Interviewer: An aspartate held between two antibody arginines stands out at this site on the target, a DUF1573 domain-containing protein from a Saprospiraceae bacterium.

The target sequence, possibly one domain of the protein, is: MKNLGPVLTCTLIMPLFLAFTSPLPVHFDKAEHDFGIIAQGIPQKAVFILKNTSDQPLILKRVKGSCGCTATSHTQEPIVPGASTEIEATYNAKSIGSFTKTISVHTNLQDEPFVLTIKGTVKPAE

The starting antibody Fv is: VH: QVQLQESGPGLVAPSQSLSITCTVSGFSLTSDNINWVRQPPGKGLEWLGMILANGRTRYNSALKSRLSISKDNSKSQVFLKMNSLHTDDTARYYCARTWKAVLLYWGQGTTVTVSS VL: DIVLTQSPASLSASVGETVTITCRASGNVLSLLAWYQQKQGKSPQLLVYYASKLLDGVPSRFSGSGSGTQYSLKINSLQPDDFGSYYCQHSLVPSTFGGGTKLEIK

In silico complex, binder last:
């Protein structure tokens, strides 16, 4: 039996990519809530669960919807490391059609806000 | 009810290591953070560090190279170790549980004297 | 690290007087500031948390105020039981205490 074919070994040494990801300082149960098809004029509520995964106390400085059509509710108390809180967003559903709205969550843990999304389609209430 | 109690060696020689145990009851170490604080005789309070519910640790920047905090959740115990002792490490050592980002629940403290 | 500078370091006052102790932070502590009282030979006891919230059971003659880098503890109508040392602490990590204020009776 004959082994033929010298193989030119090109040793391409690829650097081991140490994919370092800074741990996020918080964890949301979801980044997006889809209401699906909803009736005009009937407000809809989404609840986002926020866990403080950092070593620092978490302060919710400001939680703001992208429009006046979305009302928000959040705690004024610090969230200790490892604890969770709820952020509520209520969509008023006054405008017919598809919507995508954001909620900006401003904290002490980073300069950039965390962004949550609500979406759906408003149909006439008939 | 929440309780914390420190137990330590009392007297330790310089250059040796200090080990203190904080035994807790009335809460779980898997849900709460524990801090260590010391107070030299006649002086103020000094934060030493903390161990989080998830086991991560943070330390006083000036003492970080000599400190180690660990715990055994099943025994409800938190451990403080300090290496390379000096006489100015003589202090009363406290463990304390976090409540609303502050220290509400304190142990009685245990005095450690570092002397030849 | 954030340094807390407490003033005054010591204070003599008479029963019935009103005193104010200050705590200045080298950076914004986001109202994560607590006040503790410590009696000789005892563990520290929490008085005020989140800058201005009074712990249940603490007499209403104690009050905390401030935000950002400037905080105060006020004690109205001092009582004999108010003797001892007072410490501020911020809860950012790493945490630090102020240097303390020793309150003595005249």
């Amino acid at each position: 039996m004959k082994n033929l074919g010298p193989v030119l070994t090109c040793t391409l040494i690829m650097p081991l990519f140490l994919a370092f990801t800074s741990p996020l300082p918080v964890h949301f149960d979801k980044a997006e809530h889809d209401f699906g098809i909803i009736a005009q004029g009937i407000p809809q509520k989404a609840v986002f669960i926020l866990k403080n995964t950092s070593d620092q106390p978490l302060i919710l400085k400001r939680v703001k919807g992208s429009c006046g059509c979305t009302a928000t509710s959040h705690t004024q108390e610090p969230i200790v490391p490892g604890a969770s809180t709820e952020i509520e967003a209520t969509y008023n559903a006054k405008s017919i059609g598809s919507f995508t709205k954001t909620i900006s969550v401003h904290t002490n843990l980073q300069d950039e806000p965390f962004v949550l999304t609500i979406k759906g389609t408003v149909k006439p209430a008939e | 009810q929440v309780q914390l109690q420190e137990s330590g060696p009392g007297l330790v020689a310089p250059s040796q290591s200090l080990s203190i145990t904080c035994t807790v009851s009335g809460f779980s170490l898997t849900s709460d953070n524990i801090n260590w604080v010391r107070q030299p005789p006649g002086k103020g309070l000094e934060w030493l560090g903390m161990i989080l519910a998830n086991g991560r640790t943070r330390y006083n920047s000036a003492l970080k190279s000599r400190l180690s905090i660990s715990k055994d959740n099943s025994k409800s115990q938190v451990f403080l170790k300090m290496n390379s002792l000096h006489t100015d490490d003589t202090a009363r050592y406290y463990c304390a549980r976090t409540w609303k980002a502050v220290l509400l629940y304190w142990g009685q403290g245990t005095t450690v004297t570092v002397s030849s | 690290d954030i340094v807390l500078t407490q003033s005054p370091a010591s204070l003599s006052a008479s029963v019935g007087e009103t005193v104010t102790i200050t705590c200045r932070a080298s950076g914004n502590v986001l109202s994560l500031l607590a006040w503790y009282q410590q009696k000789q030979g005892k563990s520290p006891q929490l008085l005020v948390y989140y800058a201005s919230k009074l712990l249940d059971g603490v007499p209403s003659r104690f009050s905390g105020s401030g935000s950002g880098t400037q905080y105060s503890l006020k004690i109205n109508s001092l009582q004999p039981d108010d003797f001892g040392s007072y410490y501020c602490q911020h809860s950012l990590v790493p945490s630090t205490f102020g240097g303390g204020t020793k309150l003595e009776i005249k």

How do they meet?

Designer: Every structure and binding effect here is a computational prediction, with nothing measured. Antibody residues carry HC or LC for heavy or light chain, target residues have no prefix, and numbering is sequential along each chain.

That aspartate is D55, which forms salt bridges with HC R56 and HC R58. The site is mostly loops, where P57, I59, P78 and P81 offer nonpolar surface and E77 adds another negative charge. Each variant is compared with the parent sequence, meaning the best design so far.

Interviewer: LC Y50, in CDR-L2, rests against P78. What does LC Y50H do?

Designer: Predicted binding is about the same, so the parent sequence stays. Histidine still lies against P78, suggesting that a smaller ring is enough for this contact.

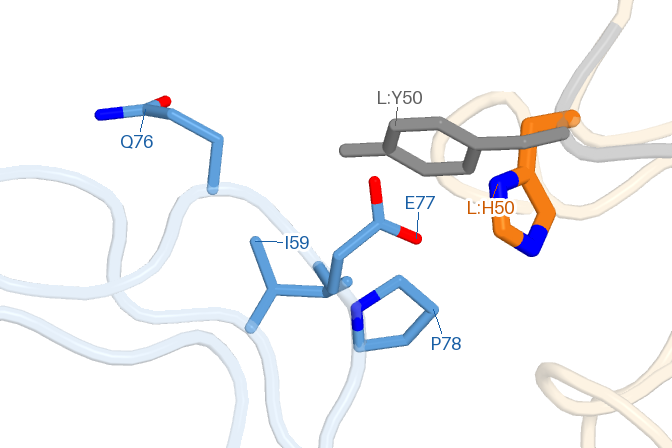
LC Y50H is shown near I59, Q76, E77 and P78, with the old side chain gray, the new one orange and target residues blue. In every panel, a dashed line is a polar contact in that particular model; a bond that most other predictions lack is treated as absent in the text.

Interviewer: HC N54, in CDR-H2, has no consistent target contact. What about HC N54D?

Designer: The modelled interface improves, and the mutation is carried forward. The aspartate has no consistent contact either, but HC R56 gains a hydrogen bond to the S54 backbone. The new charge may help position that arginine, although direct contacts do not explain the gain.

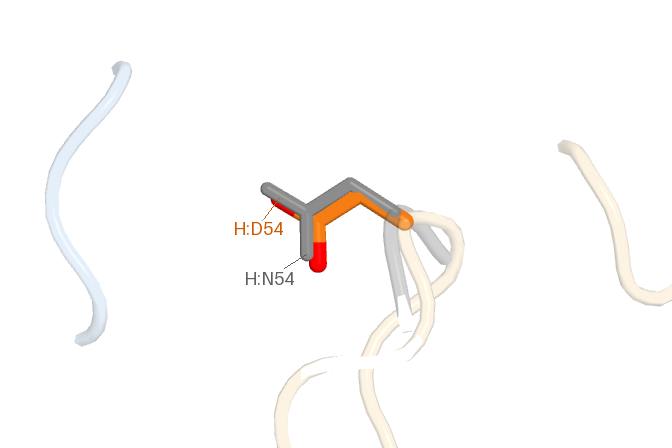
HC N54D is shown with no target residue close enough to draw.

Interviewer: HC K100, in CDR-H3, lies against E77 and forms a salt bridge with it. How does HC K100N fare?

Designer: It is predicted to impair binding. Asparagine hydrogen-bonds to E77, and HC L52 loses its packing against D55. A short, neutral amide probably cannot replace the charge pairing.

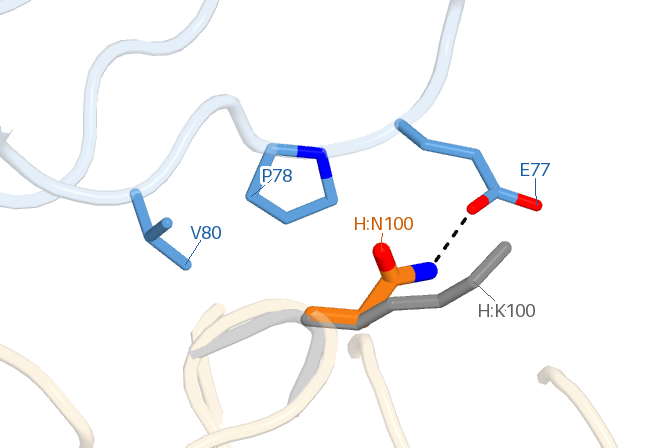
HC K100N is shown beside E77, P78 and V80.

Interviewer: Its neighbour HC A101 sits against P57. What happens with HC A101Y?

Designer: This is expected to reduce affinity. Tyrosine meets P78 and V80 in place of P57, while I59 loses contact with LC Y50 and gains it with LC L30. The bulky ring seems to rearrange a fit that suits a methyl group.

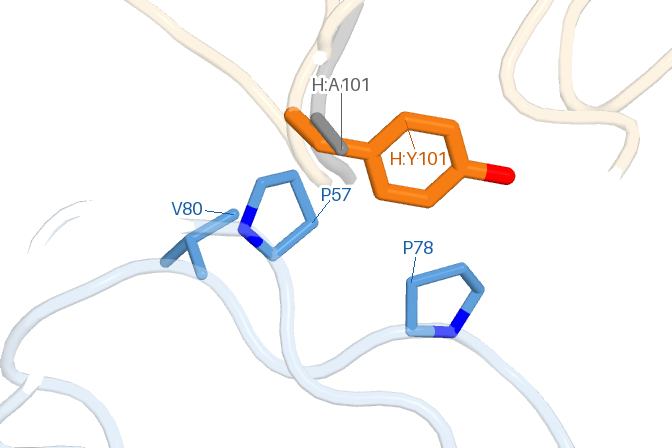
HC A101Y is shown with P57, P78 and V80.

Interviewer: LC L32 covers P57, I59 and P78, while LC V93 touches Q56 and hydrogen-bonds to it through its own backbone. What comes of combining LC L32E and LC V93L?

Designer: The modelled interface deteriorates sharply, and no reliable bound arrangement emerges. Placing a carboxylate against a nonpolar patch is plausibly costly, but the two mutations' effects cannot be separated.

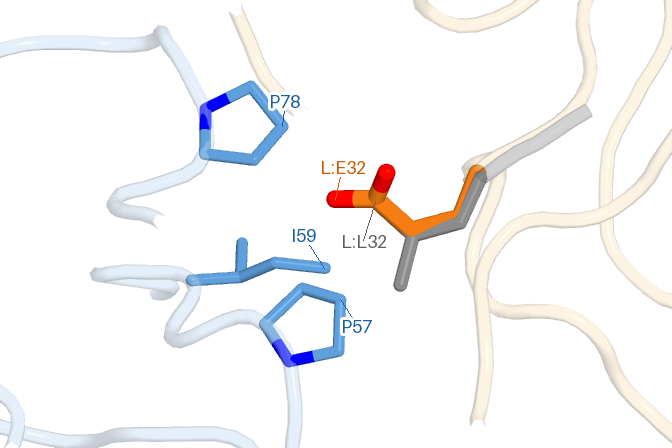
LC L32E is shown against P57, I59 and P78.

Interviewer: LC L30, in CDR-L1, leans on N108. Does LC L30I change anything?

Designer: Expected affinity is essentially unchanged, and leucine stays. Isoleucine also reaches N108, so this contact appears indifferent to where the side chain branches.

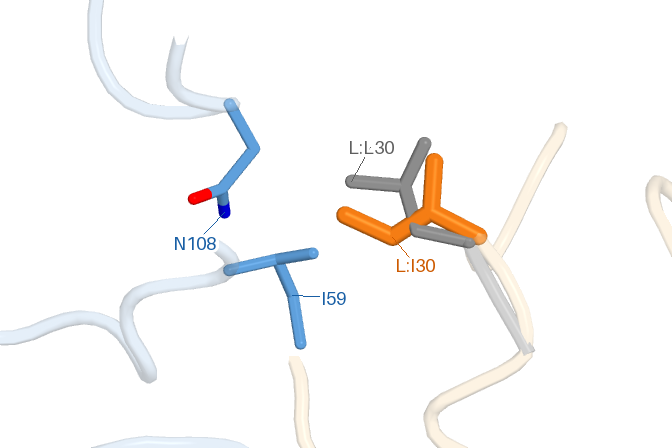
LC L30I is shown near I59 and N108.

Interviewer: LC K53 makes a salt bridge with E77 in the parent sequence. And LC K53R?

Designer: The modelled interface holds about level, so the mutation is not kept. Arginine preserves the bridge and adds a hydrogen bond to the Q76 backbone. The shared positive charge may be what counts, since the added bond brings no clear benefit.

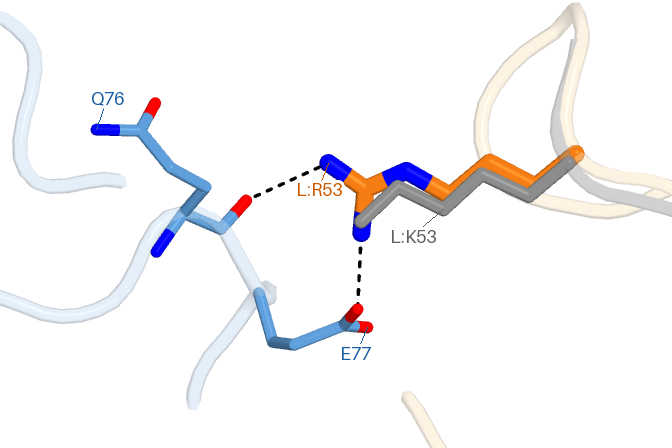
LC K53R is shown beside Q76 and E77.

Interviewer: Back at LC V93, the CDR-L3 partner of Q56, what does LC V93R do?

Designer: It is predicted to impair binding severely. The antibody cannot be placed with confidence, so its new contacts are unknown. A long, charged side chain may fit poorly where compact valine sits.

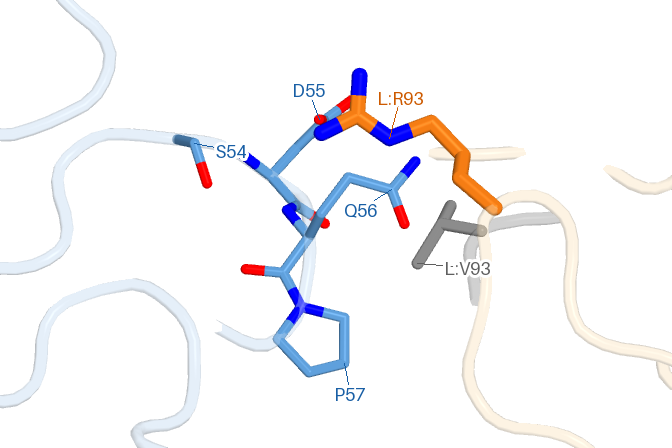
LC V93R is laid onto the parent sequence's pose near S54, D55, Q56 and P57.

Interviewer: HC K100H puts a ring in place of the lysine that pairs with E77. What follows?

Designer: The modelled interface deteriorates. Histidine only grazes E77 and V80. Like asparagine, it is shorter than lysine, and it is mostly uncharged at neutral pH, so both results point to a need for reach and positive charge.

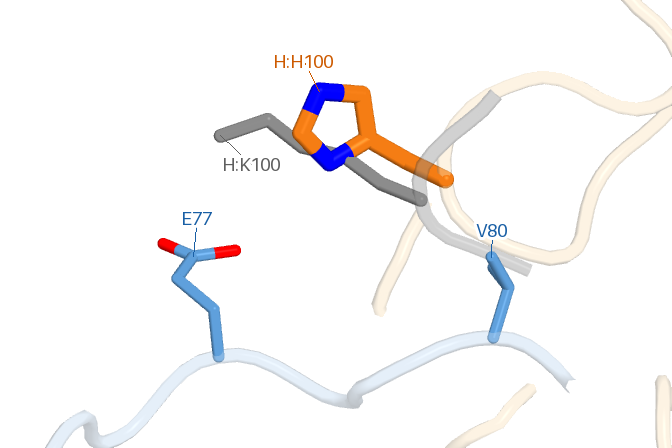
HC K100H is shown with E77 and V80.

Interviewer: LC Y50 contacts I59 and P78 in the parent sequence, and LC S91 just brushes P57. What about LC Y50D with LC S91K?

Designer: The pair is expected to reduce affinity greatly, and the binding geometry becomes uncertain. Both mutations bring charge near nonpolar residues, where shedding water would be costly, but either or both could be responsible.

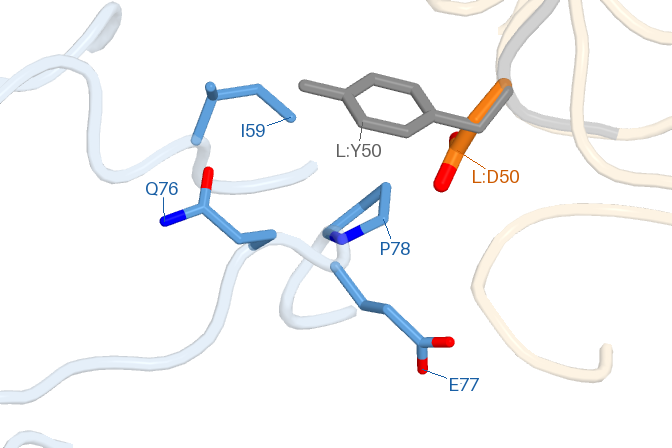
LC Y50D is laid onto the parent sequence's pose near I59, Q76, E77 and P78.

Interviewer: The framework residue LC Y49 has only a glancing contact with E77. How does LC Y49N compare?

Designer: Predicted binding hardly moves, and tyrosine remains. Asparagine makes no lasting target contact, which suggests that the glancing one contributes little.

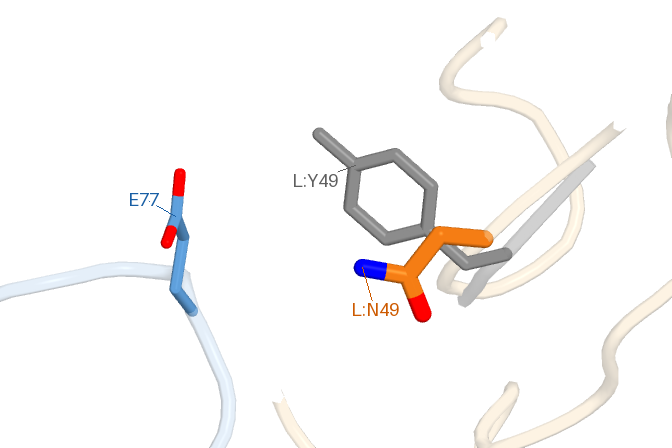
LC Y49N is shown near E77.

Interviewer: Suppose LC Y49I, at that same position by E77, comes with LC V93S, at the Q56 contact?

Designer: That variant is predicted to impair binding. Isoleucine finds no stable partner, and serine keeps the backbone hydrogen bond to Q56 but loses the packing. Elsewhere, HC L52 parts from D55, HC A101 from P57 and LC Y50 from I59, which LC L30 now touches. Since LC Y49N is tolerated, losing valine is the likelier cause, though this variant does not isolate it.

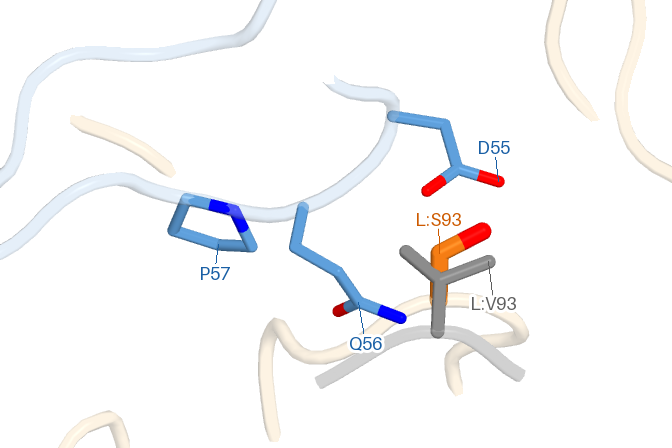
LC V93S is shown beside D55, Q56 and P57.

Interviewer: LC L30D replaces the leucine against N108 with an acid. What is the result?

Designer: It is expected to enhance affinity and joins HC N54D in the parent sequence. Aspartate trades the N108 contact for a salt bridge with K61, on a target strand. LC Y49 also gains a hydrogen bond to E77, while LC K53 goes from bridging E77 to simply resting against it. The gain probably comes from pairing with K61, which neither leucine nor isoleucine can do.

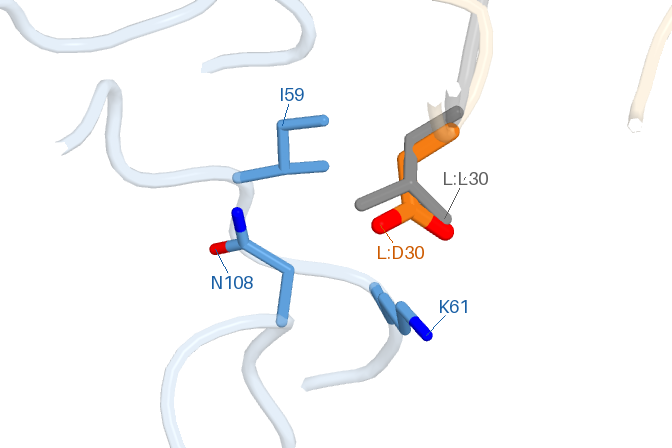
LC L30D is shown with I59, K61 and N108.

Interviewer: What happens with LC V93P, where valine meets Q56 through both side chain and backbone?

Designer: The modelled interface deteriorates badly, leaving no trustworthy picture of the complex. Proline lacks a backbone NH and restricts loop shape, so it may disrupt the hydrogen bond. With the other replacements here, this suggests that both valine's shape and its backbone geometry matter.

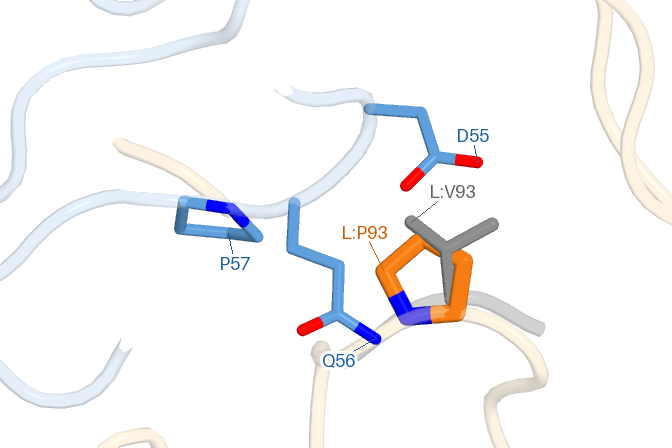
LC V93P is shown near D55, Q56 and P57.

Interviewer: HC R56 now lies along D55 and hydrogen-bonds to the backbones of T53 and S54. What does HC R56H do?

Designer: It is expected to reduce affinity by a wide margin. Histidine holds no consistent target contact. HC N33 also loses its hydrogen bond to the P81 backbone, and LC K53 its packing against E77. Arginine's length and multiple hydrogen-bond donors probably let it grip a loop that histidine cannot reach.

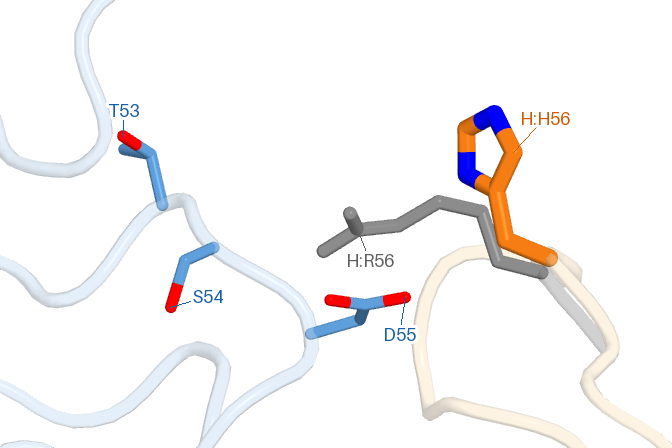
HC R56H is shown with T53, S54 and D55.

Interviewer: In the parent sequence, HC N33 of CDR-H1 has that bond to P81, and LC Y50 touches I59 and P78. How do HC N33H and LC Y50L fare together?

Designer: They are predicted to improve binding greatly, and both are carried forward. Histidine keeps the backbone bond and also lies against P81, while leucine retains only the P78 contact. LC D30 gains packing against N108, and E77 loses its hydrogen bond from LC Y49 and its packing with LC K53. A ring that both bonds to and covers proline is a plausible benefit, as is leucine's nonpolar fit, but neither can be credited alone.

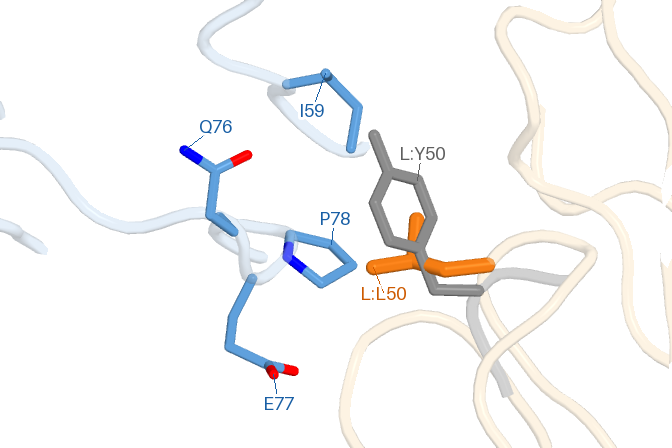
LC Y50L is shown near I59, Q76, E77 and P78.

Interviewer: HC L52 sits against D55 and P81, and LC D30 pairs with K61 while touching N108. What about HC L52I with LC D30L?

Designer: The modelled interface deteriorates steeply. HC I52 keeps the same partners, and LC L30 touches N108, but the K61 salt bridge is gone. That fits the earlier preference for aspartate, although the altered branching in HC L52I may also carry a cost.

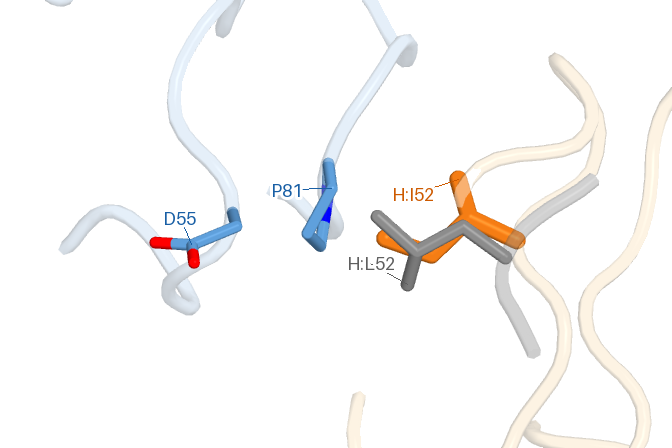
HC L52I is shown beside D55 and P81.

Interviewer: Which design is best overall?

Designer: The one carrying HC N33H, HC N54D, LC L30D and LC Y50L. It is predicted to bind far better than the starting antibody, and its interface is modelled with confidence.

Its sequence is: VH: QVQLQESGPGLVAPSQSLSITCTVSGFSLTSDHINWVRQPPGKGLEWLGMILADGRTRYNSALKSRLSISKDNSKSQVFLKMNSLHTDDTARYYCARTWKAVLLYWGQGTTVTVSS VL: DIVLTQSPASLSASVGETVTITCRASGNVDSLLAWYQQKQGKSPQLLVYLASKLLDGVPSRFSGSGSGTQYSLKINSLQPDDFGSYYCQHSLVPSTFGGGTKLEIK

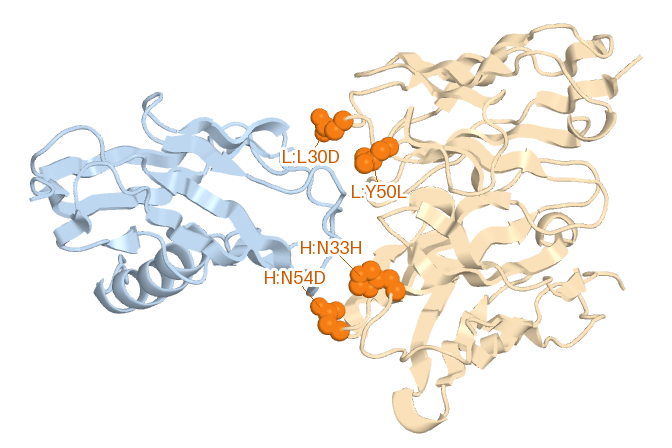
The whole final complex is shown with the target pale blue, the binder pale orange and side chains that differ from the start as orange spheres.

Interviewer: So what does this target want from a binder?

Designer: The predictions favor nonpolar side chains over the proline-rich patch, with matched charges around it. LC L32 covers P57, I59 and P78, LC L50 meets P78, and small HC A101 fits against P57 and P78. P81 takes packing from HC L52 and both packing and a backbone hydrogen bond from HC H33. Compact LC V93 suits Q56.

For the acidic residues, they favor long, positive side chains: HC R56 along D55 and the T53 and S54 backbones, HC R58 paired with D55, and HC K100 and LC K53 paired with E77. Aspartate is preferred at LC 30, facing K61, and at HC 54, where its help seems indirect.

They argue against shorter, neutral replacements for HC R56 or HC K100, a bulky ring at HC 101, and giving up LC V93. On the less certain evidence of paired mutations, they also favor keeping new charges off the nonpolar patch of P57, I59 and P78.